# Sequence variants of a nanobody designed against UbiE

The target is the ubiquinone/menaquinone biosynthesis C-methyltransferase UbiE.

Target sequence: MQQHSTPASDSDASTTHFGFQSVPENEKARKVAEVFHSVASRYDVMNDLMSGGLHRAWKAFTIGRAAIRPGMKVLDIAGGTGDLAKAFARRAGATGEVWLTDINDSMLRVGRDRLTDAGLLLPTAVCDAERLPFPSGYFDRVSVAFGLRNMTHKDRALAEMTRVLKPGGKLLVLEFSRVAKPLAPVYDWYSFNILPWLGKKVAGDEASYRYLAESIRMHPDQDTLADMMRTAGLERVQYFNLTAGVVALHEGVRLG

Starting nanobody, numbered sequentially along the chain: EVQLLESGGGEVQPGGSLRLSCAASGFSVSTSVMSWYRQAPGKQREWVSTIYIKGTTFYAESVKGRFTISRDNAKNTLYLQMSSLRAEDTAVYYCAKHKVDGGIYSLVPPEYWGQGTLVTVKP

Co-folded model of the target and the binder:
């Protein structure tokens, strides 16, 4: 584990965004935490409304691309409620090692409980992906699903994910992305009109759903993210559009 | 009350070996996440090694292959076996305990620190 110095000296020098709002970087983590604490107990409902129920298929595709084999060491970043970590652990088997991590301890408690109910006891840690507490070159696979869009310094997070990969290891990034141009007006209308209204009516939380729709639009598109992964030192970077670009799975390999 | 008492530091020649000990009280090392850190003069404290509850061990790149973290549950003691020591290993070495709540690790920052033990590698 590599532990770096305190965040206490960030005297509001930089700003970042929270949806379409500009906020100081030291406040983005707090505001993001407020959103996710608000929806932690309703995580599956939120995913179903955002995805039209397809998030399970997107996760299944990701698991296939990860190609987890018995004995592999796997890091699930922003793993939330443990869906991917569960699947990874079953494939890595008793000789494997799968870590469930998230910056939000409330999400991790849900994930720990779900994994325990499934008979799995995985190492589980609160982590900031911009400063991963793991040594370089340790993992065969690193996965982040539906978490990268919320990170303050995506470039730092990608660099850390690359650092902890073994040579030959693979990073998988599953994230909402840019939808195909002919469908964009309809998707935007749904995302900003219907989805927050449904969030209000079904989950009682319009604001969290509006934030989510806004954060998706502020996230890099498929080509930009691929370039960021190459800048972080990954090679053979490619992506797969899922549901016409609503979600993209990016993968890249650390060759050396 | 949680206490961590390091010992075993001293002077050693380059290429030599030392074994540091951290006697723990107020908790069991066998059910805790434990680490070693070090602080060289004029530098920030840096992570060296961690041992997890199930025995998985991690090492900083600068010490990998040379240092070994271990524990003795009967003596409630954490160890750091250091070999092939170099001048840059000169530092005060600290034992640390990480917070574990409900089976979830909160690794940064550590919950408790020891007093430290000085290791000097003479040129």
């Amino acid at each position: 584990m590599q532990q770096h110095s305190t965040p206490a000296s960030d005297s509001d020098a930089s700003t970042t965004h929270f949806g379409f709002q500009s906020v100081p970087e030291n406040e983005k983590a707090r505001k993001v935490a407020e959103v996710f604490h608000s929806v932690a107990s309703r995580y599956d409902v939120m995913n179903d409304l955002m995805s039209g129920g397809l998030h399970r298929a997107w996760k299944a595709f990701t698991i296939g691309r990860a190609a987890i084999r018995p004995g592999m060491k796997v890091l699930d970043i922003a793993g939330g409620t443990g869906d991917l970590a569960k699947a990874f652990a079953r494939r890595a088997g008793a000789t494997g090692e799968v870590w469930l991590t998230d910056i939000n301890d409330s999400m991790l408690r849900v994930g720990r409980d779900r994994l325990t109910d499934a008979g799995l006891l995985l190492p589980t840690a609160v982590c900031d992906a911009e400063r991963l507490p793991f040594p370089s070159g340790y993992f065969d696979r690193v996965s982040v699903a539906f978490g990268l869009r919320n990170m303050t310094h995506k470039d730092r997070a990608l660099a850390e994910m690359t650092r902890v990969l073994k040579p030959g290891g693979k990073l998988l990034v599953l994230e909402f992305s840019r939808v195909a141009k002919p469908l964009a007006p309809v998707y935007d209308w749904y995302s900003f009109n219907i989805l927050p209204w449904l969030g209000k009516k079904v989950a009682g939380d319009e604001a969290s759903y509006r934030y989510l729709a806004e954060s998706i639009r502020m996230h890099p598109d498929q080509d930009t993210l691929a370039d960021m992964m190459r800048t972080a030192g990954l090679e053979r970077v490619q992506y797969f559009n899922l549901t016409a670009g609503v979600v993209a799975l990016h993968e890249g390999v650390r060759l050396g | 009350e949680v206490q961590l008492l390091e010992s075993g530091g001293g002077e050693v020649q380059p290429g030599g070996s030392l074994r540091l000990s951290c006697a723990a009280s107020g908790f069991s090392v066998s059910t805790s996440v434990m680490s070693w850190y070090r602080q060289a003069p004029g530098k920030q404290r840096e992570w060296v090694s961690t041992i997890y509850i199930k025995g998985t061990t991690f090492y900083a790149e600068s010490v990998k292959g040379r240092f070994t973290i271990s524990r003795d549950n009967a003596k409630n003691t954490l160890y750091l076996q250091m070999s092939s020591l170099r001048a840059e290993d000169t530092a005060v070495y600290y034992c640390a305990k990480h917070k574990v709540d409900g089976g979830i690790y909160s690794l940064v920052p550590p919950e408790y620190w020891g007093q430290g033990t000085l290791v000097t590698v003479k040129p």

All structures and mutational effects described here are inferred from computational predictions rather than measured.

## 1. H98D

For binding to UbiE, H98D is predicted to be detrimental. His98, in the binder's CDR3, has no consistent contact with the target, yet the aspartate variant cannot be placed reliably on UbiE. The contacts do not explain this loss, and the starting design remains the current lead.

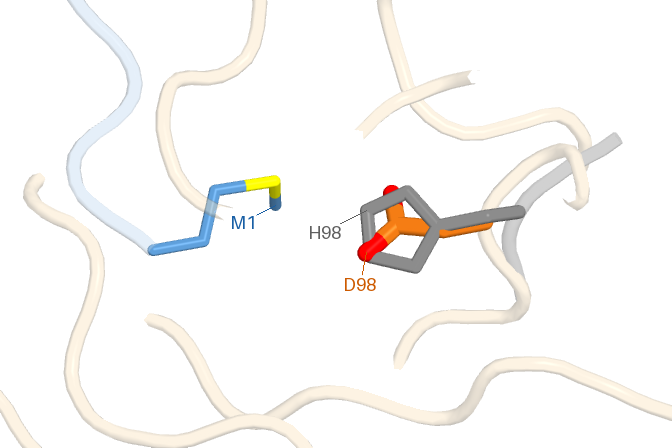
H98D is overlaid on the earlier design's pose near UbiE Met1, with the old side chain in gray, the new one in orange and the target in blue. Here and below, any dashes link polar atoms that lie close in one sampled model; the discussion ignores those that don't recur across predictions.

## 2. Y105I

Carrying Y105I, the nanobody is expected to bind more weakly than the current lead. Tyr105 of CDR3 rests against UbiE Trp99 and Ala125, while its backbone hydrogen-bonds to that of the target strand at Thr124 and Val126. With isoleucine, no dependable binding mode emerges. In this sequence background the ring may help to seat the loop, and tyrosine is retained.

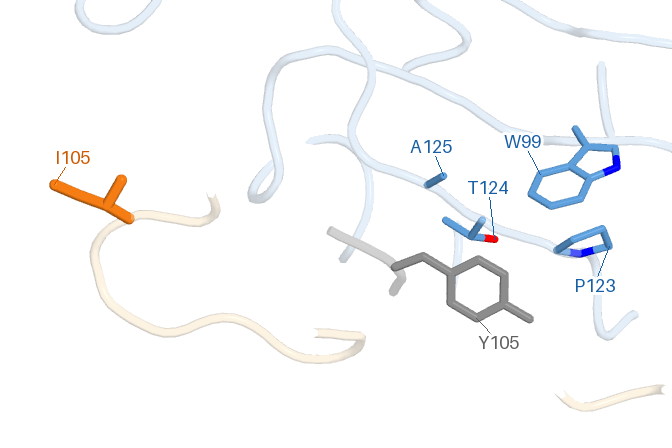
Y105I is overlaid on the earlier pose beside UbiE Trp99, Pro123, Thr124 and Ala125.

## 3. Y105V

Predicted affinity with Y105V declines from that of the current lead. Valine, like isoleucine, is β-branched and aliphatic, and it too leaves the complex poorly defined. Both can form backbone hydrogen bonds, so the cost may lie in removing the ring that meets UbiE Trp99 and Ala125 in the starting pose.

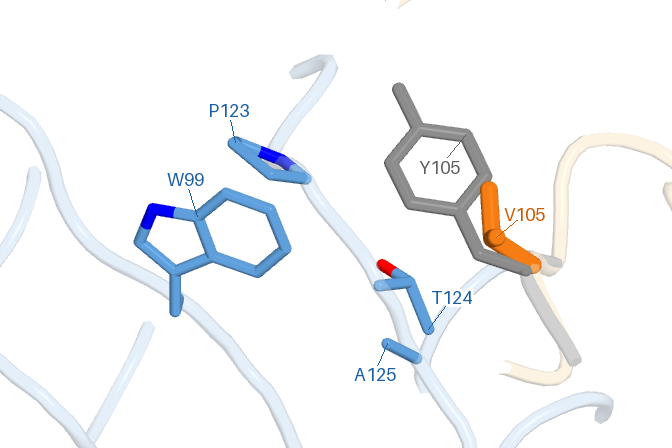
Y105V is shown with UbiE Trp99, Pro123, Thr124 and Ala125.

## 4. F58E

For target binding, F58E is computed to be harmful. Phe58 of the binder's CDR2 lies among UbiE Trp99, Phe134, Pro135 and Tyr138, and the glutamate variant has no convincing placement. A carboxylate is costly to strip of water and probably suits this largely aromatic patch poorly. The current lead is unchanged.

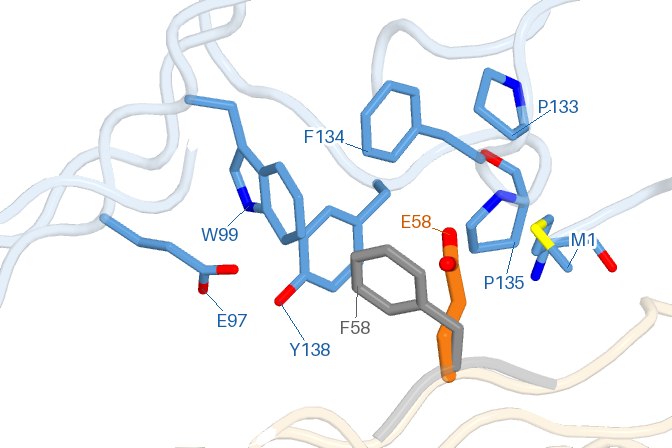
F58E is superposed on the earlier pose among UbiE Trp99, Phe134, Pro135 and Tyr138.

## 5. Y52F/Y59N

With Y52F/Y59N in CDR2, the nanobody is predicted to be a stronger binder than the current lead. Phe52 lies against UbiE Trp99 as Tyr52 did, and Asn59, like Tyr59, only grazes UbiE Pro135. The binder shifts on the target, although both positions keep their partners. Removing a hydroxyl may suit the nonpolar face of the tryptophan, but neither mutation can be credited alone. Both are carried forward.

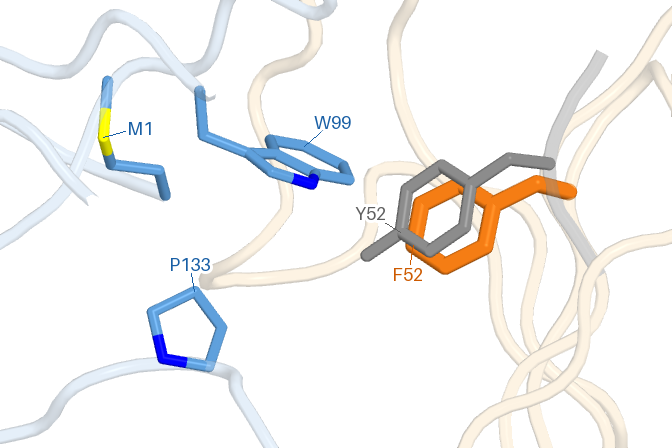
Y52F is shown with UbiE Met1, Trp99 and Pro133.

## 6. S106P

Modelled affinity with S106P falls far below that of the current lead. Ser106 of CDR3 makes only marginal contact with UbiE Val126, but proline leaves the binding mode unresolved. Because proline restricts the backbone and lacks an amide hydrogen, it may distort the adjoining segment that pairs with the target strand. Serine stays.

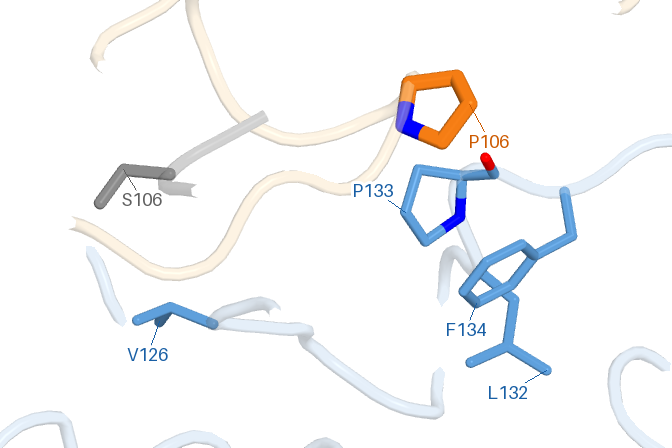
S106P is overlaid on the earlier pose near UbiE Val126, Leu132, Pro133 and Phe134.

## 7. F58N

For binding to UbiE, F58N is predicted to be strongly detrimental. The binder gives up the ring that meets target residues Trp99, Phe134, Pro135 and Tyr138, and no reliable complex results. As with glutamate, the side chain is probably too polar, and it offers much less surface for packing.

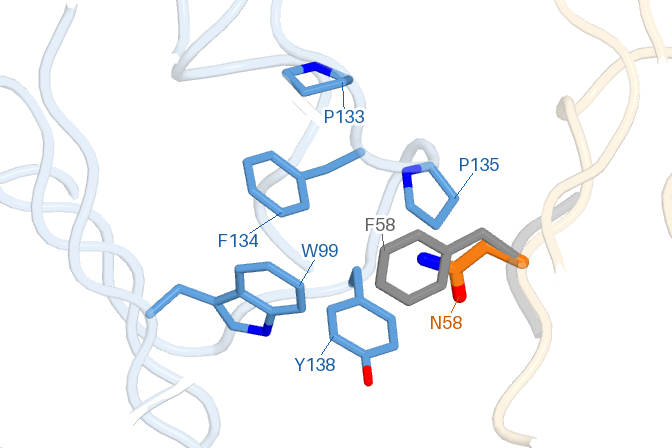
F58N is superposed on the earlier pose beside UbiE Trp99, Phe134, Pro135 and Tyr138.

## 8. F58Y

Carrying F58Y, the nanobody is expected to bind far more weakly than the current lead. Tyrosine preserves the ring that faces the patch around UbiE Trp99 and Tyr138, yet the variant's position on the target becomes uncertain. Aromaticity alone therefore seems insufficient, perhaps because the added hydroxyl finds neither room nor a hydrogen-bond partner.

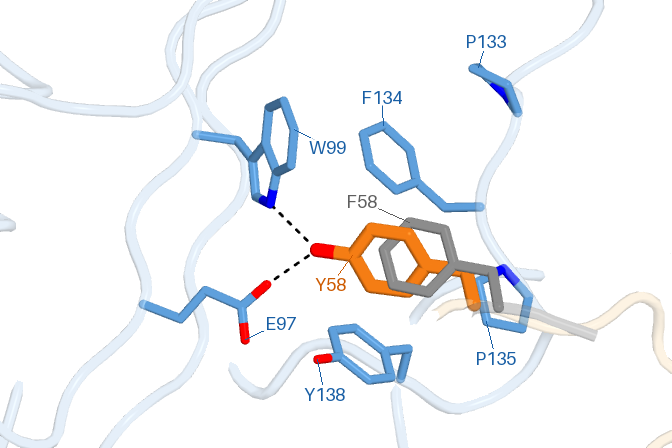
F58Y is shown with UbiE Glu97, Trp99, Phe134, Pro135 and Tyr138.

## 9. F52Y/V108P

Computed affinity with F52Y/V108P drops steeply from that of the current lead. Beforehand, Phe52 of CDR2 contacts UbiE Trp99 and Val108 of CDR3 just brushes UbiE Pro133; afterwards, no trustworthy arrangement is found. The restored hydroxyl, a proline constraint on CDR3, or both could be responsible. Neither mutation is kept.

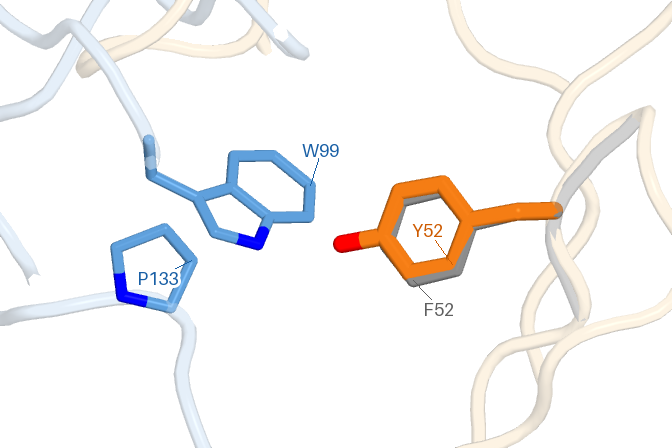
F52Y is overlaid on the earlier pose next to UbiE Trp99 and Pro133.

## 10. F58L

For target binding, F58L is modelled as highly unfavorable. Leucine keeps this CDR2 position hydrophobic, but the complex is again ill defined. Its shorter, branched side chain probably cannot reproduce the fit of a flat phenyl ring against UbiE Trp99, Phe134, Pro135 and Tyr138.

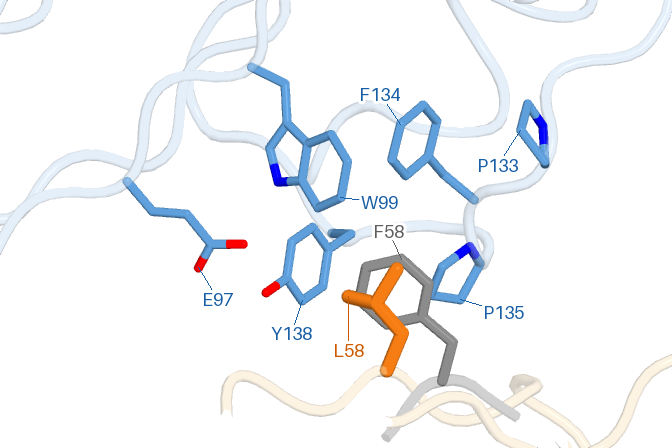
F58L is shown among UbiE Trp99, Phe134, Pro135 and Tyr138.

## 11. Y105I

With Y105I added to Y52F/Y59N, the nanobody is predicted to bind far more strongly than the current lead. Ile105 keeps the backbone hydrogen bonds to UbiE Thr124 and Val126 and the contact with Ala125, but no longer reaches Trp99. The binder repositions and its framework engages further: Gln44 hydrogen-bonds to UbiE Arg131, and Trp47 gains contacts with UbiE Pro133 and Phe134.

The same mutation is unfavorable in variant 2, so its effect depends on one or both CDR2 changes. Plausibly, these allow a pose in which the smaller side chain lets the framework settle against the target. This variant becomes the current lead.

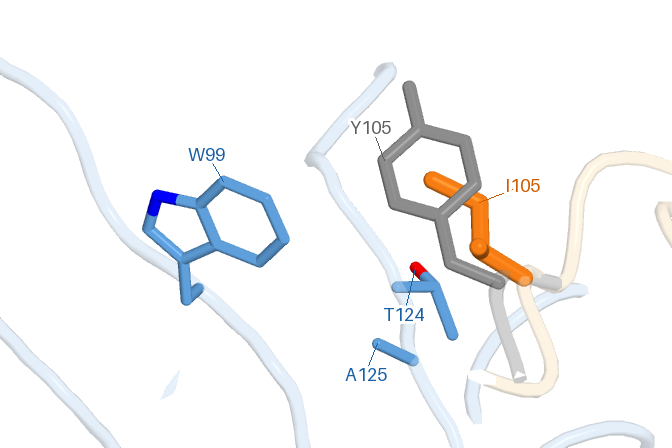
Y105I is shown beside UbiE Trp99, Thr124 and Ala125.

## 12. F58M

Expected affinity with F58M declines sharply from that of the current lead. Methionine touches the same UbiE residues as phenylalanine, namely Trp99, Phe134, Pro135 and Tyr138. However, the binder moves, and the contacts just gained by its Gln44 and Trp47 disappear. This suggests that the rigid phenyl ring helps to orient the whole nanobody, and Phe58 is retained.

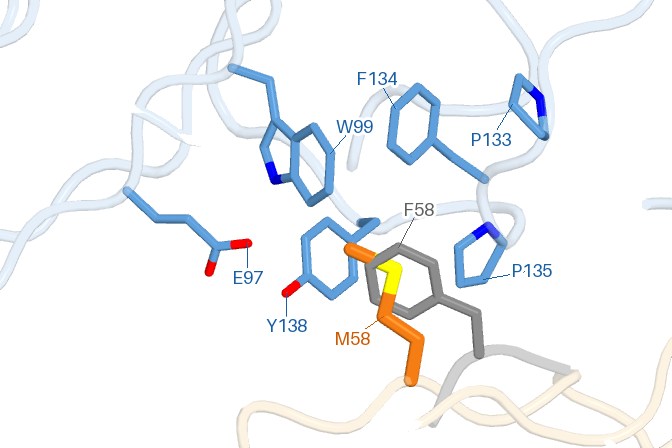
F58M is shown with UbiE Trp99, Pro133, Phe134, Pro135 and Tyr138.

## 13. I105T

For binding to UbiE, I105T is predicted to be detrimental. Threonine preserves the backbone pairing with target Thr124 and Val126 but loses the contact with Ala125, while the binder's Ser106 gains one with Val126. Both side chains are β-branched, so threonine's smaller size or greater polarity is the likely drawback in this pose. Isoleucine stays.

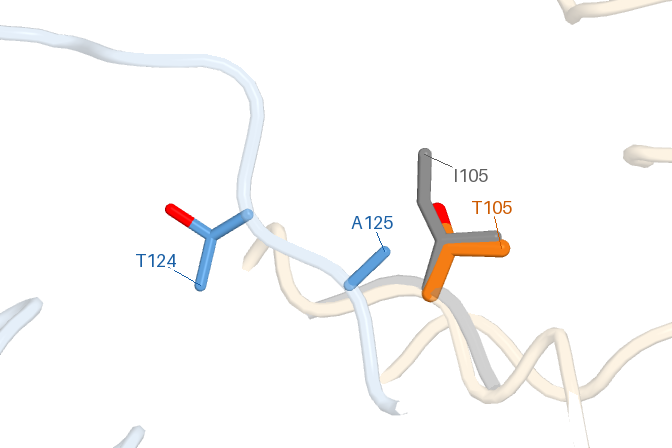
I105T is shown next to UbiE Thr124 and Ala125.

## 14. L107F

Carrying L107F, the nanobody is expected to be a stronger binder than the current lead. Leu107 of CDR3 contacts UbiE Ala125, Cys127 and Pro133 and forms a backbone hydrogen bond with Val126. Phenylalanine keeps all of these except the Cys127 contact. Elsewhere in the binder, Ile105 loses its contact with UbiE Ala125, and Val108 loses a backbone hydrogen bond to UbiE Val126. The broader ring may fit the target's alanine and proline better, but the contacts alone do not account for the gain. The mutation is kept.

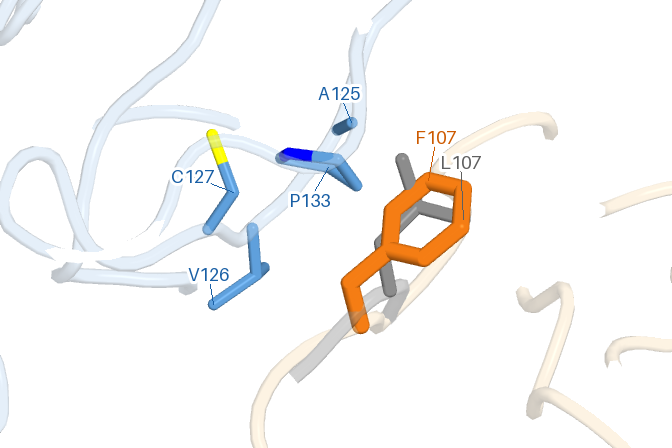
L107F is shown with UbiE Ala125, Val126, Cys127 and Pro133.

## The resulting design and the preferences of UbiE

The best design overall is variant 14, which carries Y52F/Y59N/Y105I/L107F. Its interface is modelled with confidence, and its predicted binding is far better than that of the starting nanobody.

Final sequence: EVQLLESGGGEVQPGGSLRLSCAASGFSVSTSVMSWYRQAPGKQREWVSTIFIKGTTFNAESVKGRFTISRDNAKNTLYLQMSSLRAEDTAVYYCAKHKVDGGIISFVPPEYWGQGTLVTVKP

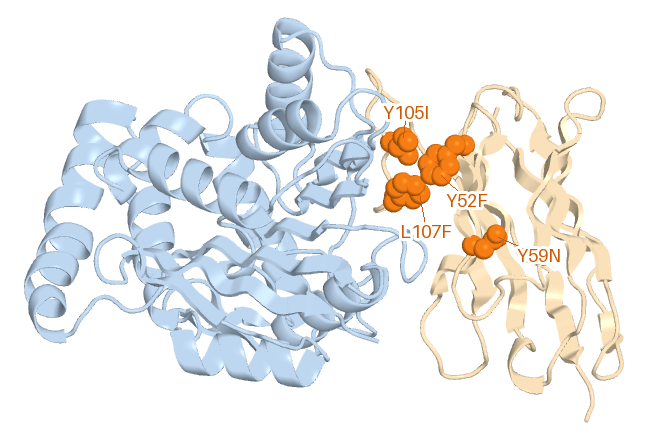
The final complex is shown with UbiE in pale blue, the nanobody in pale orange and the side chains that differ from the start as orange spheres.

The predictions favor a CDR3 that pairs with the UbiE strand at Thr124 and Val126 through the backbone of binder positions 105 and 107. Phenylalanine is preferred to leucine at 107. At 105, isoleucine is preferred to tyrosine and threonine when Y52F/Y59N is present, whereas tyrosine does better than isoleucine or valine without that pair. The same loop reaches a target helix, where binder Asp101 forms a salt bridge with Arg109, the Gly102 backbone hydrogen-bonds to Arg112, and Ile104 lies against Leu108 and both arginines. These three binder positions are not varied, so their tolerance is unknown.

In CDR2, the favored design sets Phe52 against UbiE Trp99 and an unsubstituted phenyl ring at position 58 against UbiE Trp99, Phe134, Pro135 and Tyr138. Framework Trp47 extends this nonpolar surface over target Pro133 and Phe134. In the final model, binder Gln44 and the Arg45 backbone add hydrogen bonds to UbiE Thr6 and Arg131, respectively, and binder Val108 rests against UbiE Ile103, Cys127 and Asp128.

The predictions disfavor every tested replacement of the binder's Phe58, including the conservative tyrosine, leucine and methionine. They also disfavor H98D, S106P and the F52Y/V108P pair. His98 and Ser106 show that a binder residue with little direct contact is not necessarily free to change.